# Minibinder design against TsaE

The target is the tRNA threonylcarbamoyladenosine biosynthesis protein TsaE from Pseudomonadota.

Target sequence: MLLPDIDATRDLAASLAPLARRGDVIGLVGPLGAGKTTFARSFIGALGGTDLVPSPTWSLVEQHATGAGDVWHFDLHRLERADDVWELGLEDALADGITLIEWPEIVERLLPPARLTLRLDHAGTGRTVTLEPGATWGSRLQEVARDG

Starting minibinder: RRPDKLSFAFPDPDTGRYLRVKARRLPDGSFDFAVRYRGRVIASARIPPGSSRPEGIEGDEVSLEAMERIAAYVALRLA

Predicted starting complex, target first:
Amino acid sequence: MLLPDIDATRDLAASLAPLARRGDVIGLVGPLGAGKTTFARSFIGALGGTDLVPSPTWSLVEQHATGAGDVWHFDLHRLERADDVWELGLEDALADGITLIEWPEIVERLLPPARLTLRLDHAGTGRTVTLEPGATWGSRLQEVARDG
Amino acid sequence: RRPDKLSFAFPDPDTGRYLRVKARRLPDGSFDFAVRYRGRVIASARIPPGSSRPEGIEGDEVSLEAMERIAAYVALRLA
Repeated sequence: MLLPDIDATRDLAASLAPLARRGDVIGLVGPLGAGKTTFARSFIGALGGTDLVPSPTWSLVEQHATGAGDVWHFDLHRLERADDVWELGLEDALADGITLIEWPEIVERLLPPARLTLRLDHAGTGRTVTLEPGATWGSRLQEVARDG
Repeated sequence: RRPDKLSFAFPDPDTGRYLRVKARRLPDGSFDFAVRYRGRVIASARIPPGSSRPEGIEGDEVSLEAMERIAAYVALRLA
């Protein structure tokens, strides 16, 4: 799917956010500048998250209160050891949160197979996205496509 | 509306550990925060109203410099 501009990325995030449930995981895969952080922030905003202050470069996780519950935003780009993710609170996130993970590859074996993966890439001045739904996401995504 | 709670990870330069910090705004306009490692609270402090510096530090596993950096970030985010 083509995302011609940043507003298309924001619109995708806004269409997916209402589908999220506690315990869900969304992995965000792609190179630097592919729109992962834009998607994550727009997703959180669509759920009523209000944190507008940029995270410091050294923090790998922040937790946002929303109307749908706590949203955990991980950016694992700087993570050197997979097991350190437990110190960041991944167990709590998986138990009862909605989890957004940028750069999930280092911890992929620790994530539920029923997760959604968004694969973003550059496409000229825009982006492409491929949605890779796990077991519980297929029917939810059909609802968005039917309504859209 | 400003958030009244904040949760983040702090990479402790003294130990190489990732410390989980939970902070909140109190009714009097101050903040407090607790620093956790592997589920255990290892330090805590308050930040007086209008301040970015920690006071009433409890626990000795986190250096004063690290507690000051944590407090400054908490004040920035919750102010």

All structures and binding effects described here are computed predictions, with no laboratory measurement behind them.

## The binder's strands and helix

The first candidate carries Phe8Tyr, which adds a hydroxyl to a ring on the binder's first strand. The starting design has no reliable placement on the target, so Phe8 has no assignable contacts. The candidate ranks about the same and is just as uncertainly placed. The starting design remains the current lead.

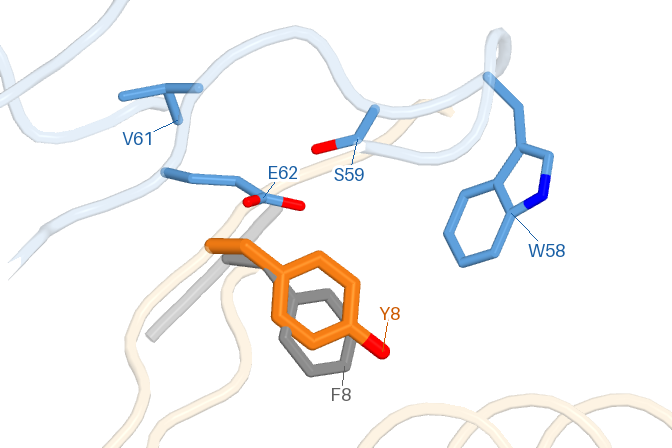
Phe8Tyr near target Trp58, Ser59, Val61 and Glu62, with the old side chain in gray, the new one in orange and target residues in blue. These views use one predicted model apiece and draw its polar contacts as dashes; the discussion ignores those that don't recur across predictions.

Arg20Trp+Arg69Trp replaces positive charges on the second strand and the helix with large aromatic rings. Neither arginine has a defined partner. This candidate ranks worse and is dropped. Its placement is also unresolved, leaving no contacts to explain the result.

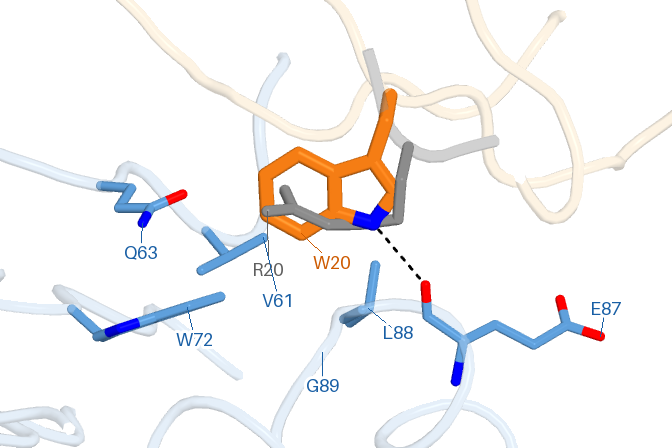
Arg20Trp near target Trp72, Glu87, Leu88 and Gly89.

Lys5Arg+Ser7Gly changes two first-strand residues, again without established contacts. The result is a large predicted gain, and the candidate becomes the current lead. The binder now has a defined position: Arg5 forms a salt bridge with target Asp70, and Gly7 makes a backbone-to-backbone hydrogen bond with target Gln63. Glycine may let the two strands approach closely while arginine secures one end, though the edits' contributions cannot be separated.

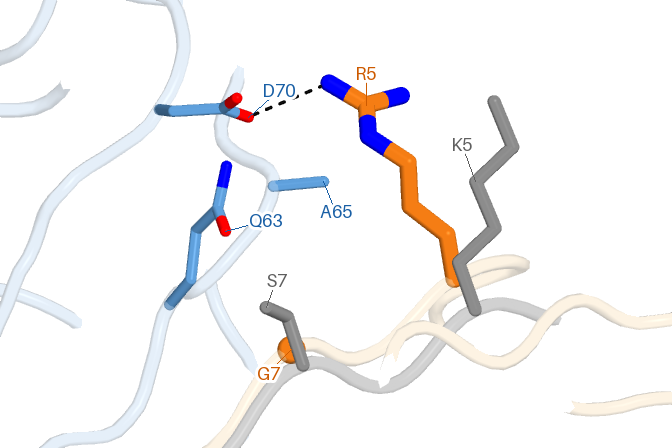
Lys5Arg+Ser7Gly with target Gln63, Ala65 and Asp70.

Next comes Ala9Arg+Arg20Ile+Arg69Tyr. In the current lead, Ala9 hydrogen-bonds through its backbone to target Ser59, Leu60 and Val61 and touches Leu88. Arg20 lies against target Gly89 and pairs with Asp92, while Arg69 rests on target Trp58. The candidate ranks far worse and no longer docks reliably. Crowding at position 9 or loss of the salt bridge could be responsible, but no single edit can be blamed.

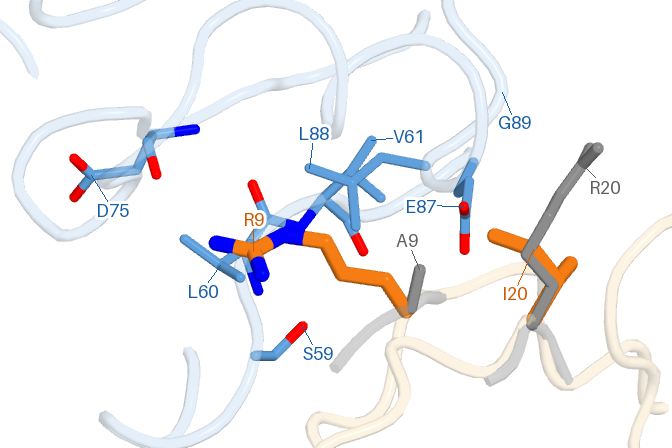
Ala9Arg+Arg20Ile laid onto the earlier design's pose, with target Ser59, Leu60, Val61, Glu87, Leu88 and Gly89.

## Around target Val53, Glu62 and Asp92

Arg1His+Phe10Ile+Arg77Leu alters residues that respectively graze target Thr50, lean on Trp58 and form a salt bridge with Glu62. Together the edits are predicted to diminish binding. His1 finds no lasting partner, Ile10 touches target Trp58 and Ser59, and Leu77 moves to target Leu52. Binder Tyr73 gains a hydrogen bond to target Ser59 but leaves Pro56, and binder Leu76 leaves target Val53. The weakened helix packing or the missing ring at position 10 may account for the loss.

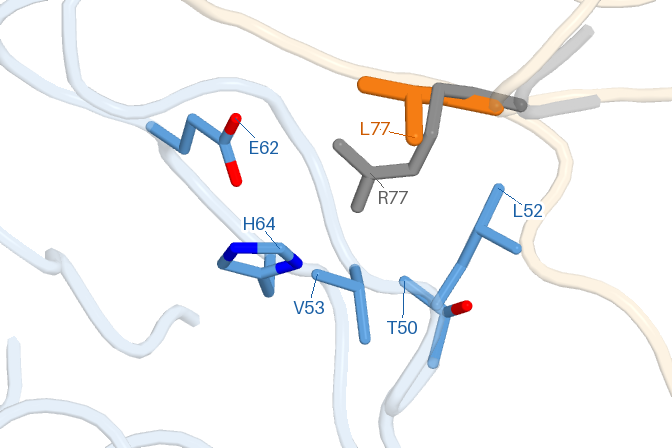
Arg77Leu with target Thr50, Leu52, Val53, Glu62 and His64.

In Pro11Leu+Arg77Gln, the outgoing proline sits against target Leu60 and the arginine pairs with target Glu62. The rank is essentially unchanged, so the current lead stays. Leu11 only brushes target Trp58 and Leu60, while Gln77 contacts target Leu52 and Val53 and hydrogen-bonds to the Val53 backbone. The salt bridge at position 77 therefore seems replaceable, although the two edits could be offsetting each other.

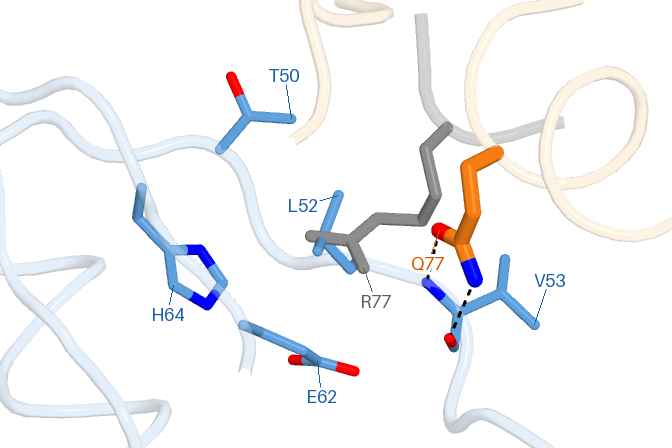
Arg77Gln with target Thr50, Leu52, Val53, Glu62 and His64.

Arg20Ser+Arg38Met removes the arginines that form salt bridges with target Asp92 and Glu87, respectively. The candidate is inferior by the score. Ser20 has no persistent contact, and Met38 still touches Glu87 but has no charge to offer it. New hydrogen bonds from binder Lys22 to target Gln63 and binder Arg77 to target His64 do not compensate, which suggests that this acidic patch favors positive partners.

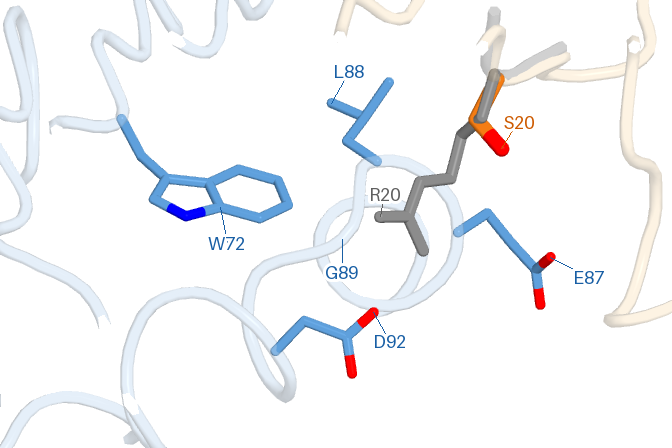
Arg20Ser with target Trp72, Glu87, Leu88, Gly89 and Asp92.

Leu6Phe changes a first-strand residue that makes only glancing contact with target Gln63. The candidate ranks far better and takes over as the current lead. Phe6 lies against target Glu62 and His64. Its broad, flat ring probably covers a part of the target's strand that leucine leaves exposed, and here the gain belongs to a single edit.

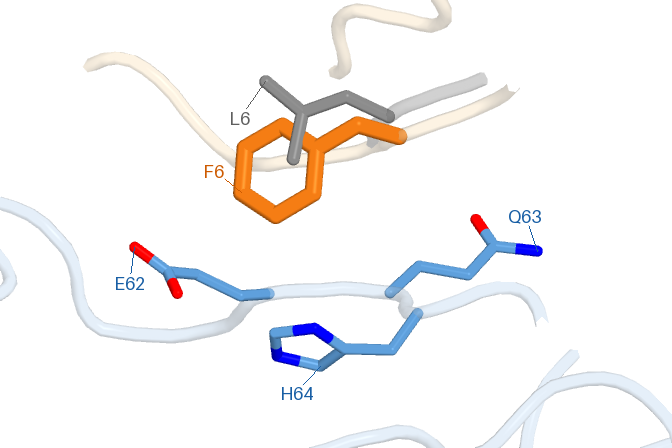
Leu6Phe with target Glu62, Gln63 and His64.

Arg77Met acts on the helix, where the arginine now touches target Val53 as well as pairing with Glu62. The edit is predicted to boost binding and is carried forward. Met77 gives up the salt bridge and settles against target Thr50 and Val53. A flexible, unbranched, nonpolar chain seems to suit this patch. The earlier leucine reaches a different target residue and comes with other edits, so it is not a clean comparison.

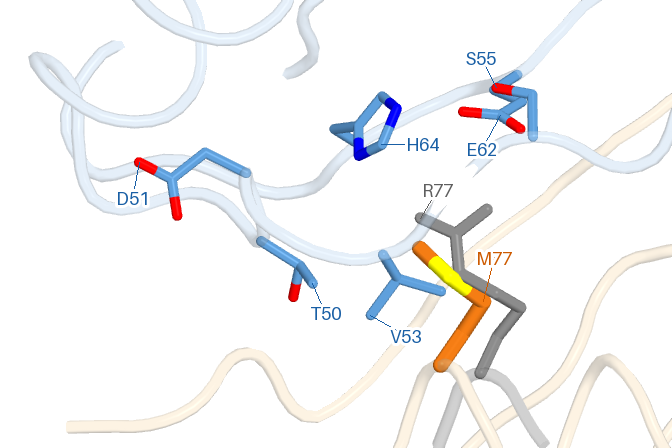
Arg77Met with target Thr50, Asp51, Val53, Ser55, Glu62 and His64.

## Around target Trp58 and Leu88, and the binder's third strand

Arg20His+Tyr73Lys edits both flanks of the interface. Arg20 contacts target Leu88 and Gly89 and pairs with Asp92; Tyr73 rests on target Pro56 and Trp58 and hydrogen-bonds to Glu62. A large predicted loss follows. His20 touches Leu88 and bonds to the target's Glu87 backbone, but misses Asp92. Lys73 keeps Trp58 and forms a salt bridge with Glu62, but leaves Pro56. Binder Ala9 also loses its backbone bond to target Leu60 and its packing against Val61 and Leu88, suggesting that the disturbance reaches the central strand pairing.

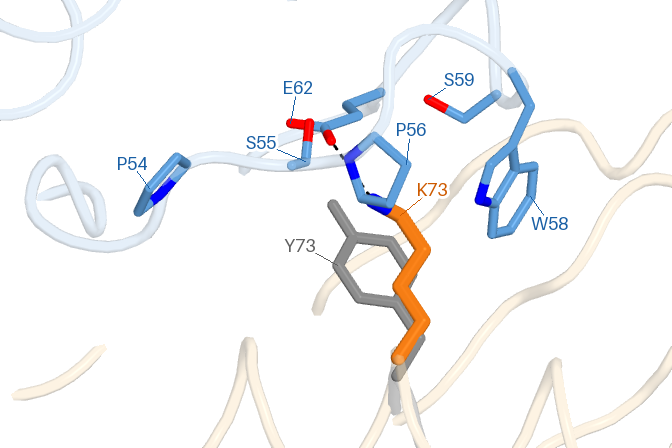
Tyr73Lys with target Pro54, Ser55, Pro56, Trp58, Ser59 and Glu62.

Ala9Leu enlarges a residue whose backbone bonds to target Ser59, Leu60 and Val61 and which nestles against Val61 and Leu88. This candidate is far inferior by the score. Leu9 still touches Val61 and Leu88, but its only remaining backbone bond is to Val61, and binder Tyr18 loses its hold on target Asp84. Even among nonpolar neighbors, the extra bulk probably pries the strands apart.

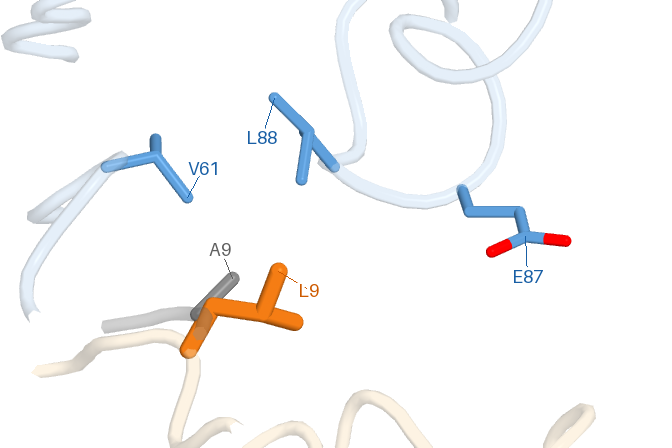
Ala9Leu with target Val61, Glu87 and Leu88.

Phe31Val shrinks a third-strand residue that has no sustained contact with the target. Predicted binding hardly moves, and the edit is not kept. Val31 is also out of contact, consistent with a position that contributes little directly to the interface.

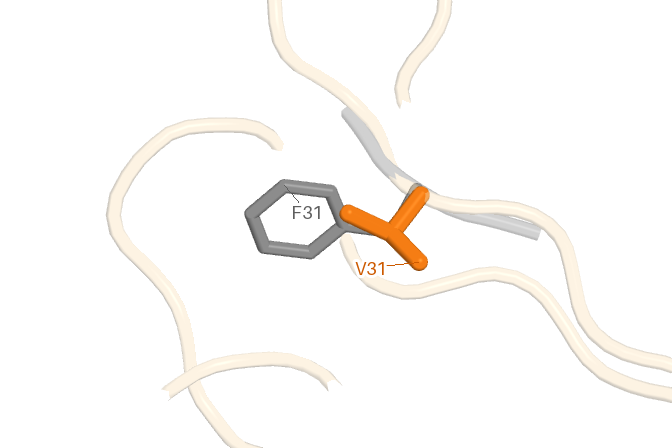
Phe31Val, with no target residue close enough to be drawn.

Ala9Asp puts a negative charge in place of the methyl group beside target Val61 and Leu88, where the binder's backbone pairs with the target's. The candidate ranks worse. Asp9 hydrogen-bonds to target Ser59 and the backbone of Leu60 and Val61, but the backbone-to-backbone bond with Leu60 is gone, as is the hydrogen bond from binder Tyr18 to target Asp84. The added polar contacts apparently cannot repay the cost of fitting a larger, charged group into a snug site.

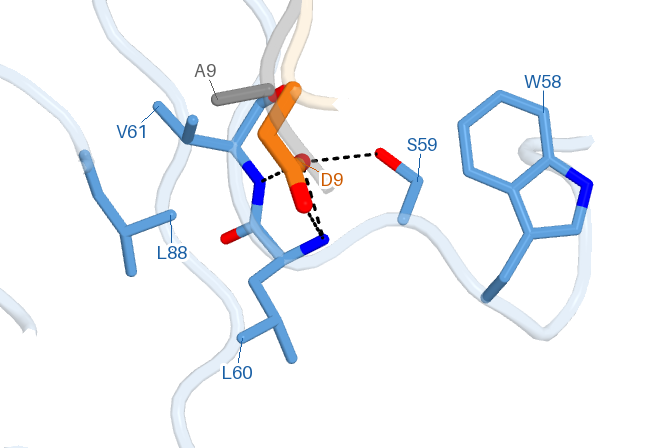
Ala9Asp with target Trp58, Ser59, Leu60, Val61 and Leu88.

Phe6Gln+Arg20Lys replaces the ring on target Glu62 and His64 and the arginine spanning target Leu88, Gly89 and Asp92. The pair is predicted to diminish binding sharply. Gln6 touches and hydrogen-bonds to His64 but leaves Glu62. Lys20 only skims its neighbors and makes no salt bridge, and binder Arg38 stops packing against target Glu87. Positive charge alone may be insufficient at position 20, though losing the ring could explain much of the drop.

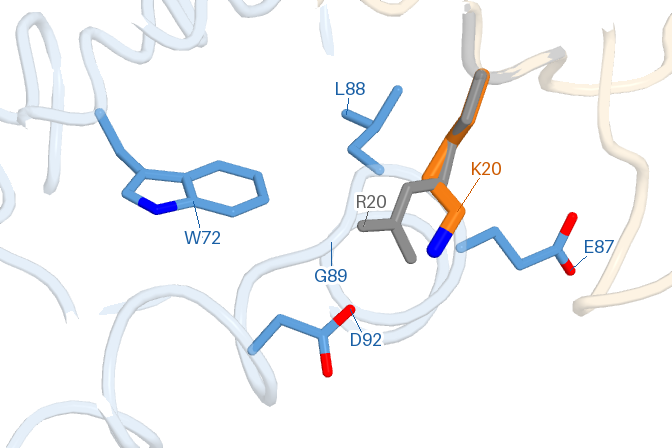
Arg20Lys with target Trp72, Glu87, Leu88, Gly89 and Asp92.

Tyr73Ile exchanges the helix ring that contacts target Pro56, Trp58 and Glu62 for a branched, nonpolar chain. It ranks far worse. Ile73 retains only Trp58, and binder Ala9 loses the same contacts with target Leu60, Val61 and Leu88 as in the Tyr73Lys candidate. A ring that both packs and hydrogen-bonds here seems to help hold the first strand in place.

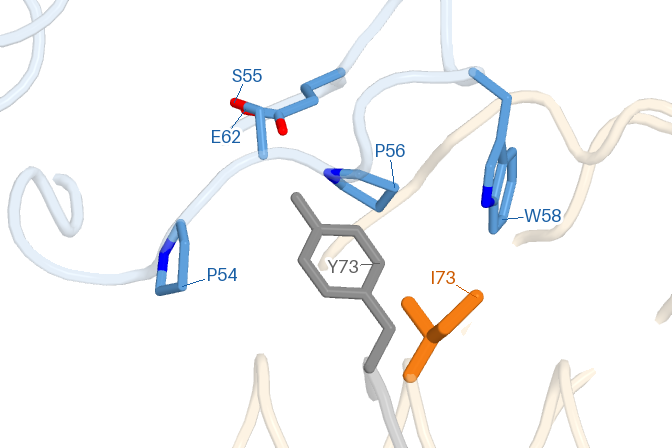
Tyr73Ile with target Pro54, Ser55, Pro56, Trp58 and Glu62.

Phe10Met swaps the first-strand ring resting on target Trp58 for a flexible chain. The outcome is a predicted loss. Met10 still reaches Trp58, but neighboring Ala9 loses its backbone hydrogen bond to target Ser59. An aromatic ring is likely the better match for tryptophan, which also fits the earlier candidate containing Phe10Ile.

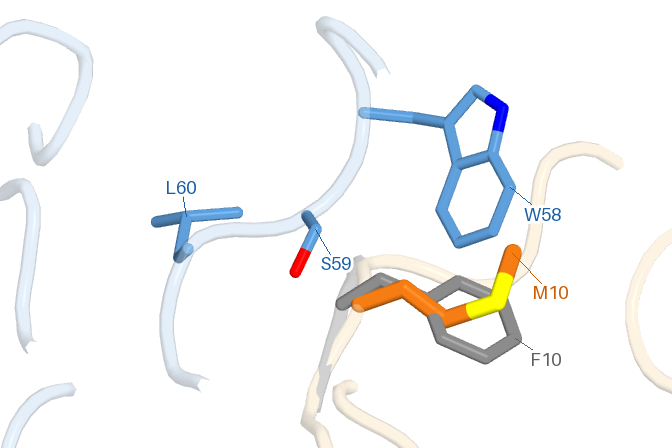
Phe10Met with target Trp58, Ser59 and Leu60.

Phe8Val+Pro11Lys+Tyr73His changes the first strand and helix together. Phe8 touches target Trp58 and Glu62, Pro11 touches target Leu60, and Tyr73 lies on target Pro56 and Trp58 while bonding to Glu62. The candidate is superior by the score and becomes the current lead. Val8 keeps Trp58, Lys11 forms a salt bridge with target Glu80, and His73 preserves the tyrosine's packing and hydrogen bond. Some contacts lapse, including binder Phe6 with target His64 and binder Ala9 with target Ser59. The new charge pair may outweigh these losses, but no edit is tested alone.

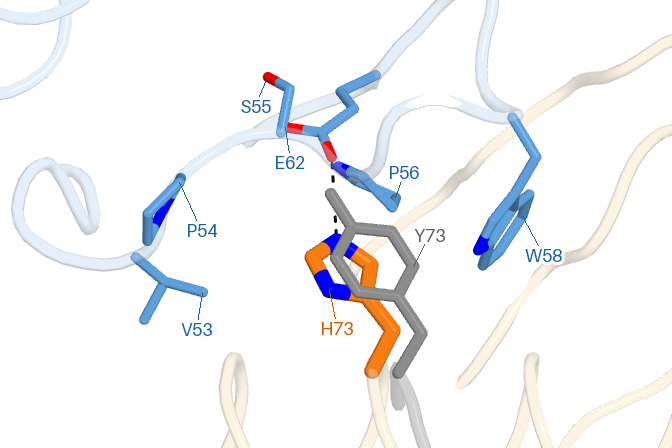
Tyr73His with target Val53, Pro54, Ser55, Pro56, Trp58 and Glu62.

## The complete interface

The best design overall carries Lys5Arg+Leu6Phe+Ser7Gly+Phe8Val+Pro11Lys+Tyr73His+Arg77Met. It ranks far better than the starting design and has a confidently predicted interface.

Final sequence: RRPDRFGVAFKDPDTGRYLRVKARRLPDGSFDFAVRYRGRVIASARIPPGSSRPEGIEGDEVSLEAMERIAAHVALMLA

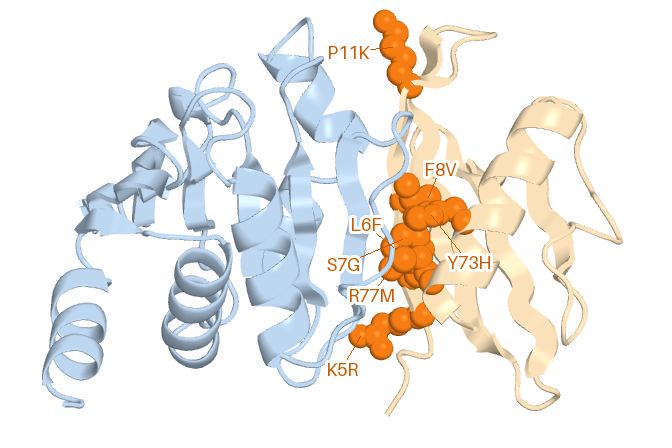
The final complex, with the target in pale blue, the binder in pale orange and side chains that differ from the start as orange spheres.

The predictions favor a binder strand paired closely with the target strand running from Leu60 to Gln63. Binder Gly7 and Ala9 supply the backbone hydrogen bonds, and position 9 is best kept small and uncharged. Phenylalanine is favored at position 6, against target Glu62, and at position 10, against target Trp58, which binder Val8 and Arg69 also touch.

On the helix, the predictions favor a hydrogen-bonding ring at position 73, histidine or tyrosine, that reaches target Pro56, Trp58 and Glu62. Nonpolar Leu76 and Met77 cover target Val53. On the second strand, Tyr18 spans target Leu60, Leu79, Glu87 and Leu88 and bonds to Asp84, although it is never edited.

Positive side chains meet the surrounding acids: binder Arg5 pairs with target Asp70, Lys11 with Glu80, Arg20 with Asp92 and Arg38 with Glu87. Every candidate replacing Arg20 ranks lower, though always with other edits present. The predictions argue against enlarging position 9, removing the rings at positions 6, 10 and 73, and accepting new side-chain contacts at the expense of the central backbone pairing.